# Nanobody mutations at the surface of an LprI family protein

The target is a lysozyme inhibitor LprI family protein from Pseudomonadota, possibly a single domain of it.

Target sequence: MGAILPVQPSHAAGFDCKYAKTQVEHLICAQPELSRLDDQVKVLYDKIQGETAGRDGETGEWRDPMAKEQTHWRETVRDRCQDAACLKSAYVARIAAMKKNWADALDPEDR

Starting nanobody, numbered sequentially along the chain: QVQLQESGGGLVQPGGSLRLSCAASGSISSVHIFGWYRQAPGKQREQVATIGSRGRTNYADSVKGRFTISRDNAKNTVYLQMNSLKPEDTAVYYCNAAVLFYGKPPEESWGQGTQVTVSS

Predicted structure:
């Protein structure tokens, strides 16, 4: 790859395509459909996190279950993909799972 | 850093009501999560209620049905309506605000506390 990739809008969870480093990140940034799916994950992530993070009422410890879940998915699913088709499947499944598992933290139009 | 100013505490009789307010200032970012906590003499601080960016609430069992947390995002202010107050609600009440970030710890701020005393 000899050309500099075009600058793309920021994508899910603090990832800016200007700073893409891995093959997975480059694929997401280079393909409009993957970038769109990544943006959709980011929207859902922000909405869920803003309703579900907080201090545990018993222990006083900070909890951020959406951030924990997202890191796990990124490391064990998204970043294990080796091509665009795998990434598309991973994102579609992730979006469906977020809507199902976190419906109580989302508005009806986001479900 | 977000700065928090609490108000509305005081002395009330059992069965009475109070409304606590907490205004956040000093940051251009909206507060994601507000909370109310309390600490009675000789006890650990406990969570009373929290409210998320879009209004999802959580309450301690001991206050459910009596207390209502709400927020006004335009004023960056959180409220706690306390009804049917009991002597065991006597405590210093603290406002908590959290601004969330991806990939780093939240920025939390605590108010100075406001005394609520429920006594005959």
């Amino acid at each position: 790859m000899g050309a500099i990739l075009p600058v793309q809008p920021s994508h899910a969870a603090g990832f800016d395509c200007k700073y893409a480093k891995t093959q997975v990140e480059h694929l997401i940034c280079a393909q409009p459909e993957l970038s769109r799916l990544d943006d959709q994950v980011k929207v859902l992530y922000d909405k869920i996190q803003g309703e579900t993070a907080g201090r545990d009422g018993e222990t006083g410890e900070w909890r951020d279950p959406m951030a924990k879940e997202q890191t796990h998915w990124r490391e064990t699913v998204r970043d294990r993909c080796q091509d665009a088709a795998c990434l598309k499947s991973a994102y579609v499944a992730r979006i469906a799972a977020m809507k199902k598992n976190w419906a109580d933290a989302l508005d009806p139009e986001d479900r | 850093q977000v700065q928090l100013q609490e108000s509305g505490g005081g002395l009330v009789q059992p069965g009475g009501s109070l409304r606590l307010s907490c205004a956040a200032s000093g940051s251009i970012s909206s507060v994601h999560i507000f909370g109310w906590y309390r600490q009675a003499p000789g006890k650990q601080r406990e969570q009373v209620a929290t409210i998320g960016s879009r209004g999802r609430t959580n309450y301690a069992d001991s206050v459910k049905g009596r207390f209502t947390i709400s927020r006004d995002n335009a004023k960056n202010t959180v409220y706690l309506q306390m009804n049917s107050l009991k002597p065991e609600d006597t405590a210093v009440y603290y406002c908590n605000a959290a601004v969330l970030f991806y990939g780093k710890p939240p920025e939390e701020s605590w108010g100075q506390g406001t005394q609520v005393t429920v006594s005959s």

All structures and binding outcomes here come from a predictive model, not from measurements.

## CDR1, CDR2 and the target helix at G50 and E51

What does G52T do in the binder's CDR2?

Predicted affinity increases. Glycine only grazes target G50 and E51, whereas threonine rests against E51 and hydrogen-bonds to it. That gain appears to outweigh nearby losses, including binder R54's salt bridge to E51. This variant becomes the parent sequence, on which further mutations are made.

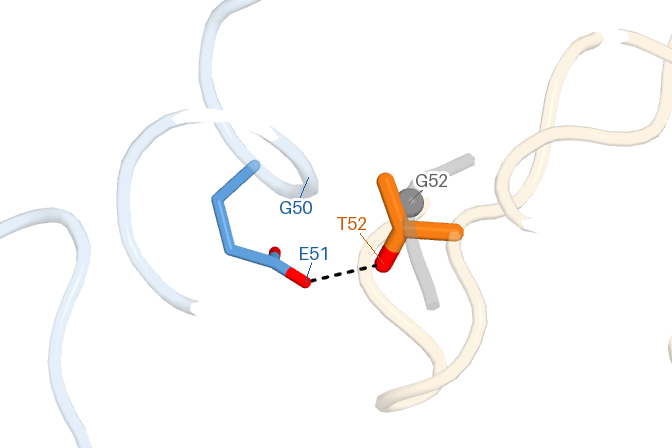
G52T beside target G50 and E51, with the old residue in gray, the new one in orange and target residues in blue. Here and below, any dashes link polar atoms that lie close in one sampled model; the text goes by what most predictions agree on, which may be fewer bonds.

What happens with H32K in CDR1 and N58K in CDR2?

The pair comes out ahead in the prediction, and both join the parent sequence. K32 reaches target G50, where histidine had no stable contact, while position 58 has no lasting partner before or after. K32 is the likelier contributor, but neither mutation is tested alone.

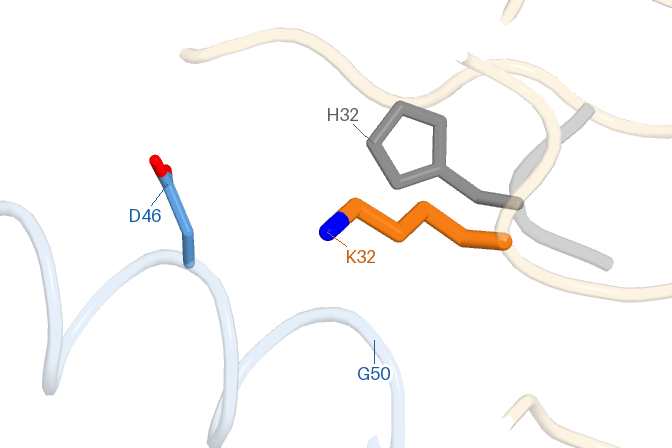
H32K with target D46 and G50.

## The CDR2 and CDR3 contacts

How do R56K in CDR2 and Y102N in CDR3 fare?

The variant is predicted to bind worse and is set aside. Binder R56 hydrogen-bonds to the backbone of target D104, while lysine merely brushes target E51. Binder Y102 lies against target Y45, A67 and Q70 and hydrogen-bonds to T71 and R74; the shorter asparagine engages only Y45. Either loss could matter.

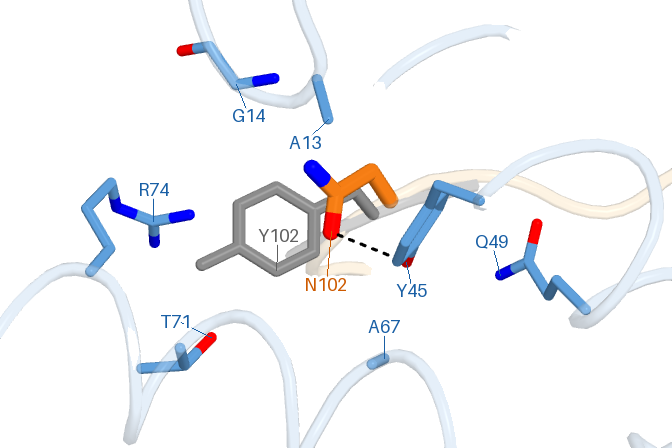
Y102N with target Y45, A67, T71 and R74.

What about Y102W with P106G, both in CDR3?

The modelled interaction gets much weaker. The pose shifts, and tryptophan contacts target A13, V41, K42, Y45 and Q70 without tyrosine's bonds to T71 and R74. Glycine trades proline's packing against target W62 for backbone hydrogen bonds to W62 and D64. A bulkier ring, a looser loop or both may be responsible.

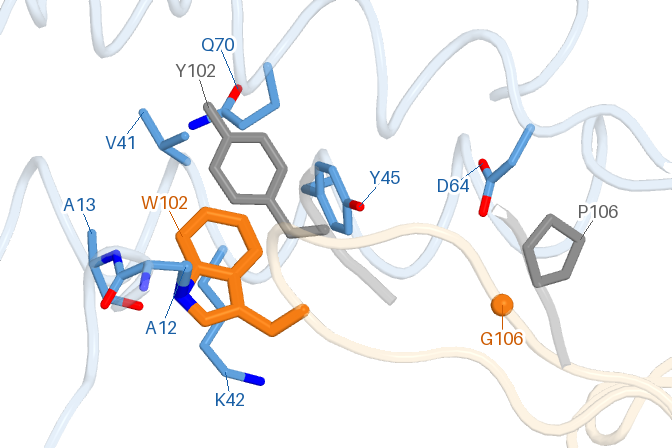
Y102W and P106G with target A13, Y45, D64 and Q70, the old binder laid onto the new pose.

What does R56F do alone?

Predicted affinity decreases. Phenylalanine cannot donate arginine's hydrogen bond to the backbone of target D104, and it hardly reaches target E51. With no other contact changing, the long polar side chain appears useful here.

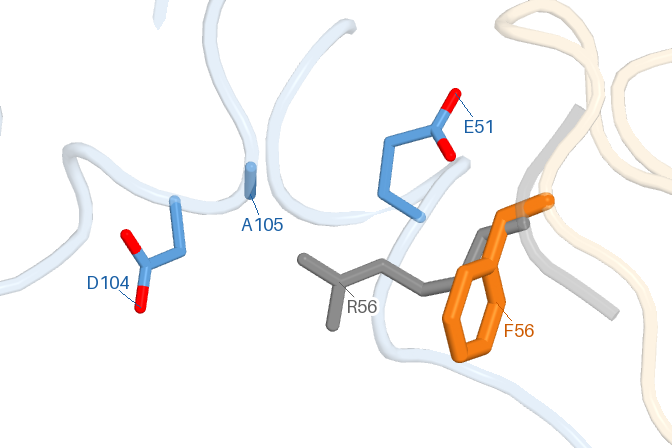
R56F with target E51, D104 and A105.

What if R56S and Y102S put serine in both loops?

This variant is less likely to bind, by the model. S56 hydrogen-bonds to target E51 in place of D104, and S102 keeps only the contact with target Y45. Binder K32 also leaves target G50. Serine's hydroxyl probably sits too close to the backbone to stand in for tyrosine's.

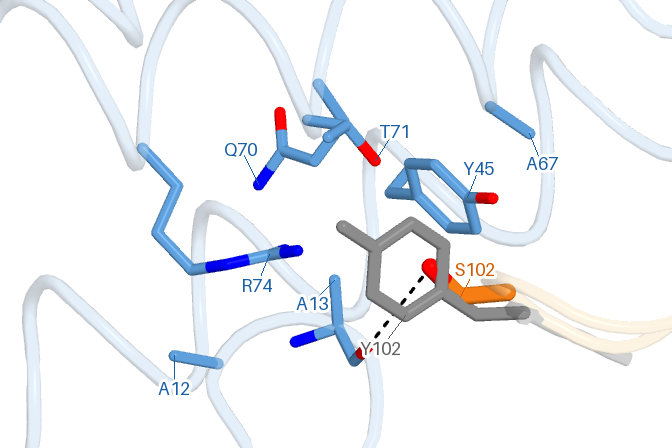
Y102S with target Y45, Q70, T71 and R74.

How does T52K combine with R56F?

The pair falls far behind in the prediction. Lysine bonds to the backbone of target E51 and A53, replacing threonine's bond to the E51 side chain, while F56 leans on E51 and lacks the link to target D104. The drop exceeds that of R56F alone, suggesting that lysine fits poorly despite the nearby negative charge.

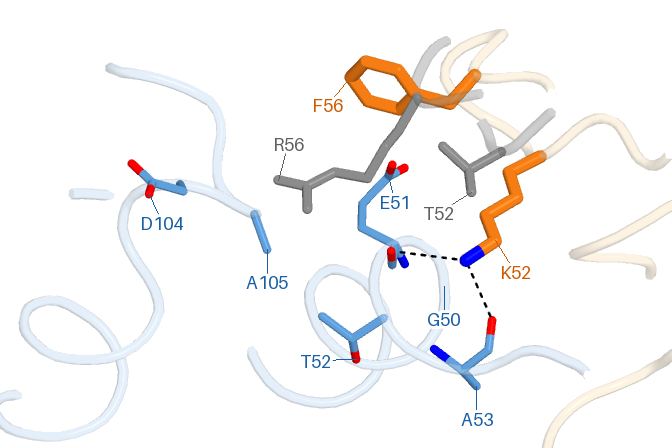
T52K and R56F with target E51, A53 and D104.

What follows from Y102L and P106L together?

Predicted affinity decreases sharply. L106 still meets target W62, but L102 touches only target Y45, and binder R54 and F101 lose their backbone hydrogen bonds to target E51 and Q49. Proline's rigidity may help hold CDR3 in place, though no variant isolates it.

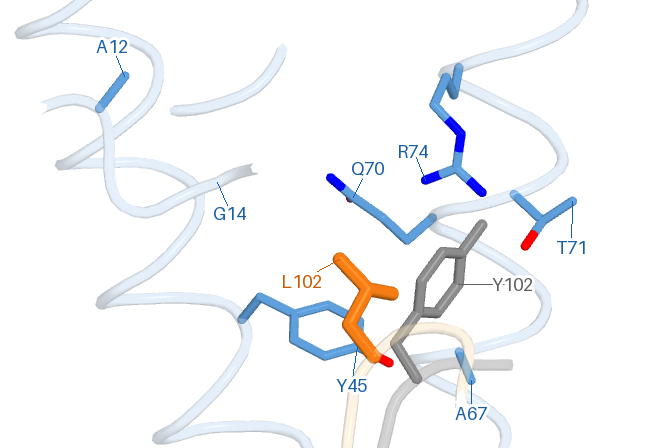
Y102L with target Y45, A67, Q70 and T71.

What does T52G, a return to the starting residue, do?

The modelled interaction becomes far weaker. The hydrogen bond and close packing with target E51 disappear, binder K32 loses target G50, and binder R54 sits near the like-charged target K47. Threonine seems to help position its neighbours as well as making its own contact.

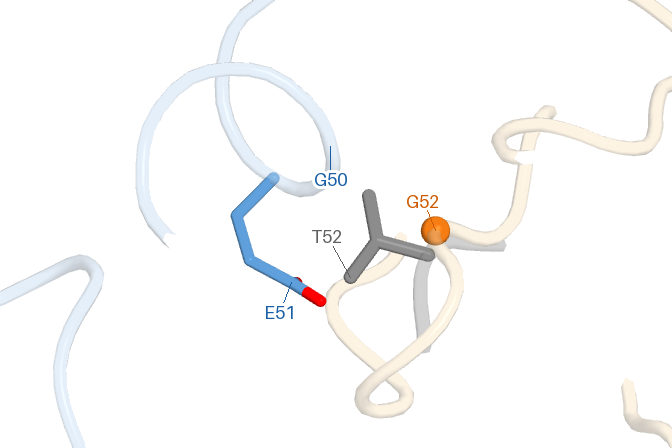
T52G with target G50 and E51.

And T52K with A98L in CDR3?

By the model, this variant is much less likely to bind. In the parent sequence, T52 bonds to target E51 and A98 sits against target W62. Larger side chains might crowd either site, but the variant has no reliable pose, so contacts cannot explain the result.

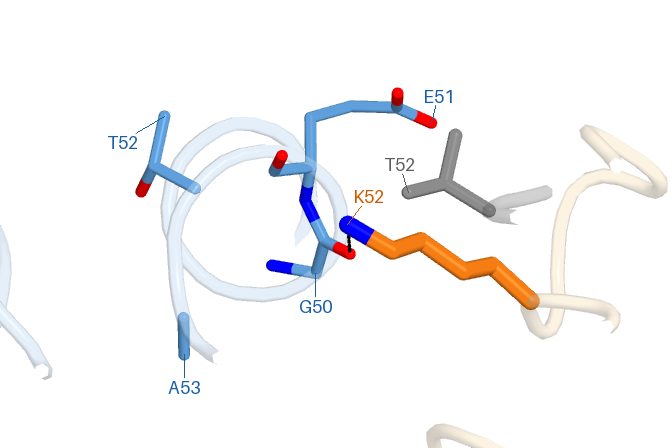
Binder T52K with target G50, E51 and A53.

## Around target Q49, R55 and W62

How do L100F and F101H affect CDR3?

The variant is predicted to bind worse. F100 meets the same target residues as leucine, Q49, A53 and W62, but H101 loses the backbone hydrogen bond to Q49. Next door, binder Y102 loses target A67 and T71, suggesting a disturbed loop that either mutation could cause.

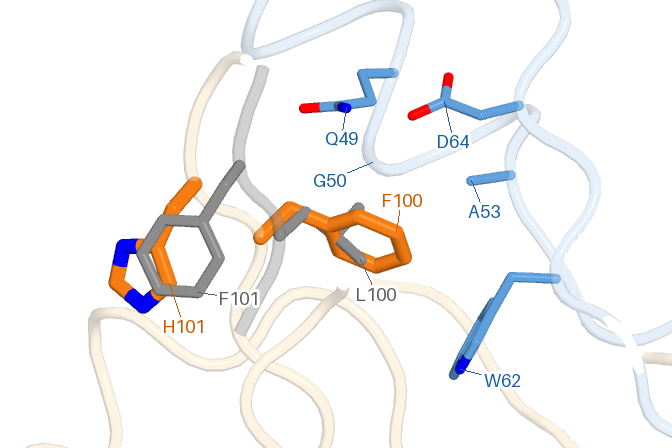
L100F and F101H with target Q49, A53 and W62.

What does E108Y do, farther along CDR3?

It comes out behind in the prediction. Glutamate's salt bridge with target R55 gives way to a hydrogen bond, binder Y37 loses its contact with R55, and binder I33 parts from target A53 and W62. A negative charge seems to suit this arginine better than a neutral ring.

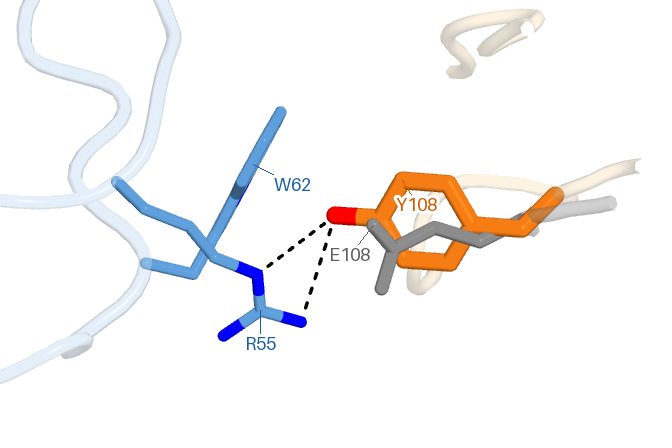
E108Y with target R55 and W62.

## The target helices carrying Y45, E51 and R74

What happens with R56N and Y102D?

Predicted affinity drops. N56 bonds to target E51 instead of D104. D102 forms a salt bridge with target R74 and a hydrogen bond with Y45, but gives up A67, Q70 and T71. The new polar contacts apparently do not cover the combined losses.

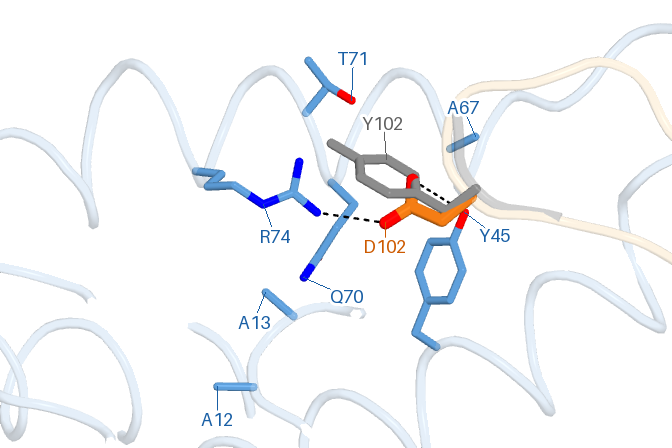
Y102D with target Y45, T71 and R74.

What does Y102L do by itself?

The modelled interaction gets weaker. Leucine preserves the packing against target Y45, A67 and Q70 but cannot hydrogen-bond to T71 or R74. This points to a role for tyrosine's hydroxyl, although the ring's shape may also count.

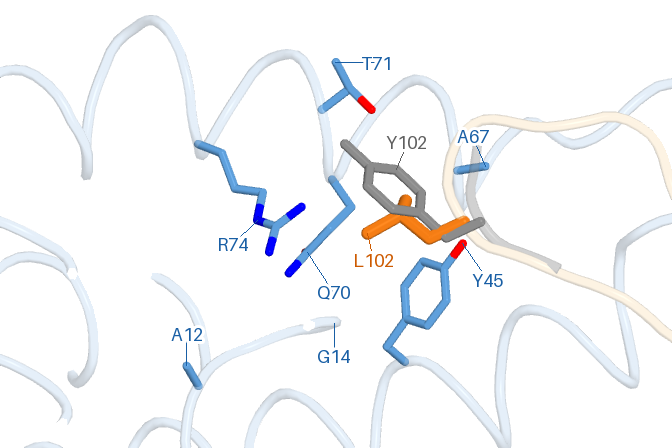
Y102L with target Y45, A67, Q70, T71 and R74.

How does T52A fare in CDR2?

It is predicted to bind far worse. Alanine still touches target E51 but has no hydroxyl to offer the carboxylate. Nothing else changes among the contacts, so threonine's hydrogen bond is probably a large part of its value.

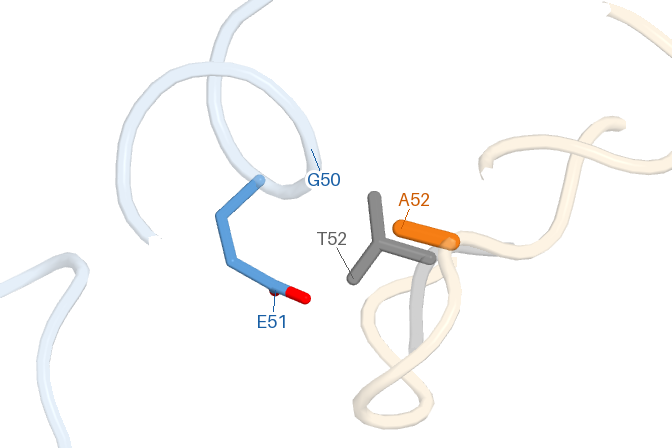
T52A with target G50 and E51.

What about R56F paired with L100I?

Predicted affinity decreases greatly. The parent sequence has R56 bonded to target D104 and L100 against target Q49, A53 and W62, but the variant's placement is too uncertain to compare contacts. Since R56F alone costs less, isoleucine probably adds a penalty, perhaps by branching next to the backbone.

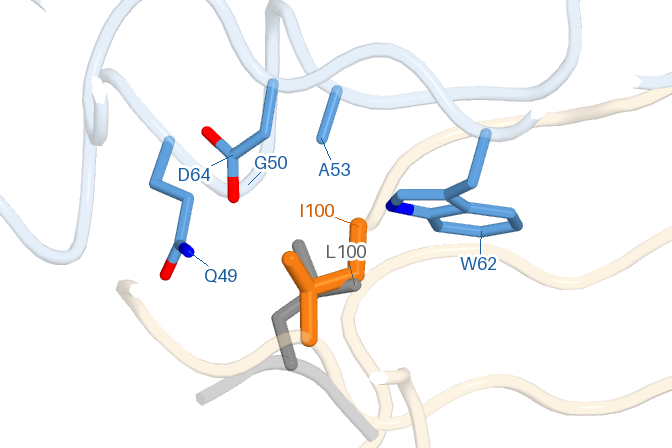
L100I with target Q49, A53 and W62, the variant laid onto the parent sequence's pose.

What does F101D change?

The variant is less likely to bind, by the model. F101 hydrogen-bonds to target Q49 through its backbone, yet aspartate scarcely reaches Q49. Binder Y102 again loses target A67 and T71, as in the variant carrying F101H. The phenylalanine side chain may therefore support the loop's shape.

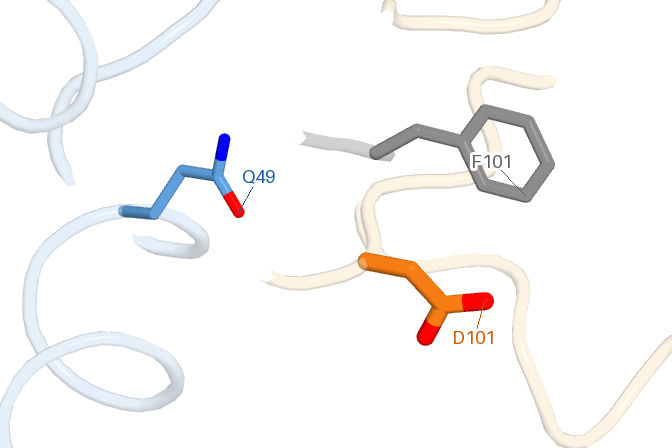
F101D with target Q49.

## Target loop D104 to D107, and W62

How do S53R and S53's neighbour R54L act together in CDR2?

The modelled interaction gets stronger, and both enter the parent sequence. Serine only skims target E51, whereas R53 takes over R54's salt bridge with target D107, despite lying near the positive target K47. L54 keeps the backbone bond to E51 and nestles against E51 and target A105, though the bond to target D104 goes. Dividing charge pairing and packing between two residues may help, but their contributions are not separated.

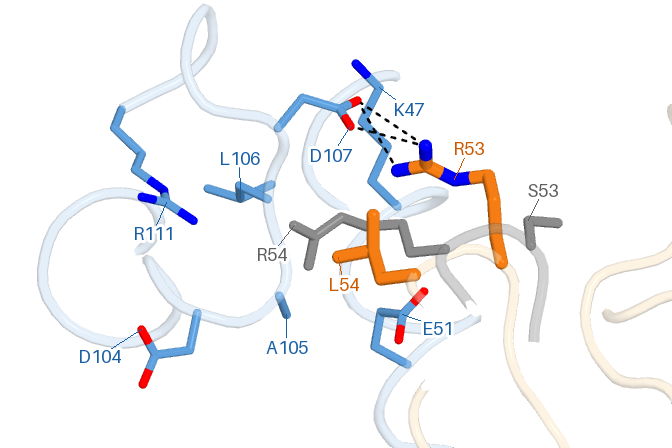
S53R and R54L with target K47, E51, A105 and D107.

What do K58N and A98I do to this parent sequence?

The variant comes out behind in the prediction, so neither is kept. Position 58 still has no stable partner. I98 touches target W62 as alanine does, but binder I33 loses W62 and binder Y37 loses target R55. Crowding by isoleucine is plausible, though an indirect effect of K58N cannot be excluded.

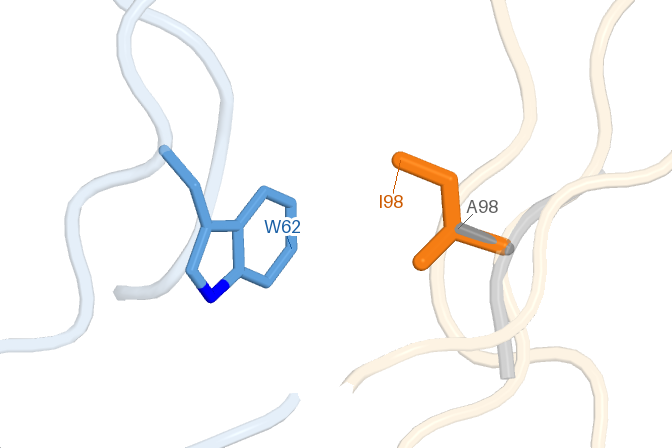
A98I with target W62.

## The whole interface

The best design carries H32K, G52T, S53R, R54L and N58K. It is predicted to bind far better than the starting nanobody, and its interface is modelled with confidence.

Final sequence: QVQLQESGGGLVQPGGSLRLSCAASGSISSVKIFGWYRQAPGKQREQVATITRLGRTKYADSVKGRFTISRDNAKNTVYLQMNSLKPEDTAVYYCNAAVLFYGKPPEESWGQGTQVTVSS

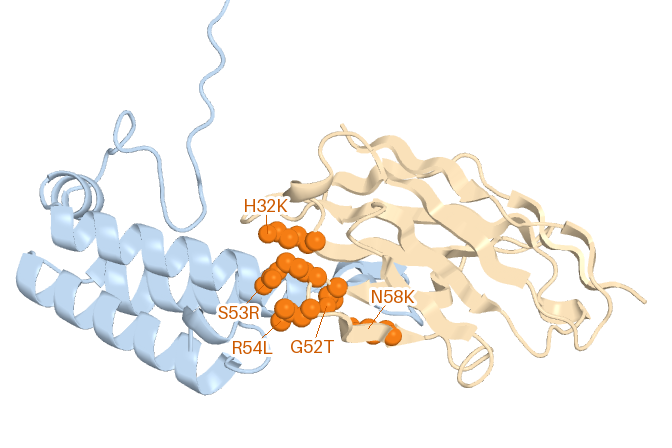
The final complex, with the target in pale blue, the binder in pale orange and side chains that differ from the start as orange spheres.

In CDR2, the predictions favor a small hydrogen-bond donor at position 52, with threonine facing target E51. Around it they favor R53 paired with L54, to meet target D107 and A105, and R56, which reaches the backbone of target D104 and, in the final design, forms a salt bridge with E51. In CDR1, K32 adds a contact with target G50, though its benefit is seen only alongside K58.

In CDR3, they favor the starting residues. Small A98, aliphatic L100 and rigid P106 join binder I33 in a nonpolar surface around target W62, while acidic E108 pairs with target R55. F101 presents its backbone to target Q49, and Y102 supplies both a ring for target Y45, A67 and Q70 and a hydrogen bond to T71.

The predictions argue against glycine, alanine or lysine at binder position 52, and against giving up R56, F101, Y102 or the charge at 108. They also disfavor bulk at 98 and replacing L100 or P106, although that evidence comes only from paired mutations.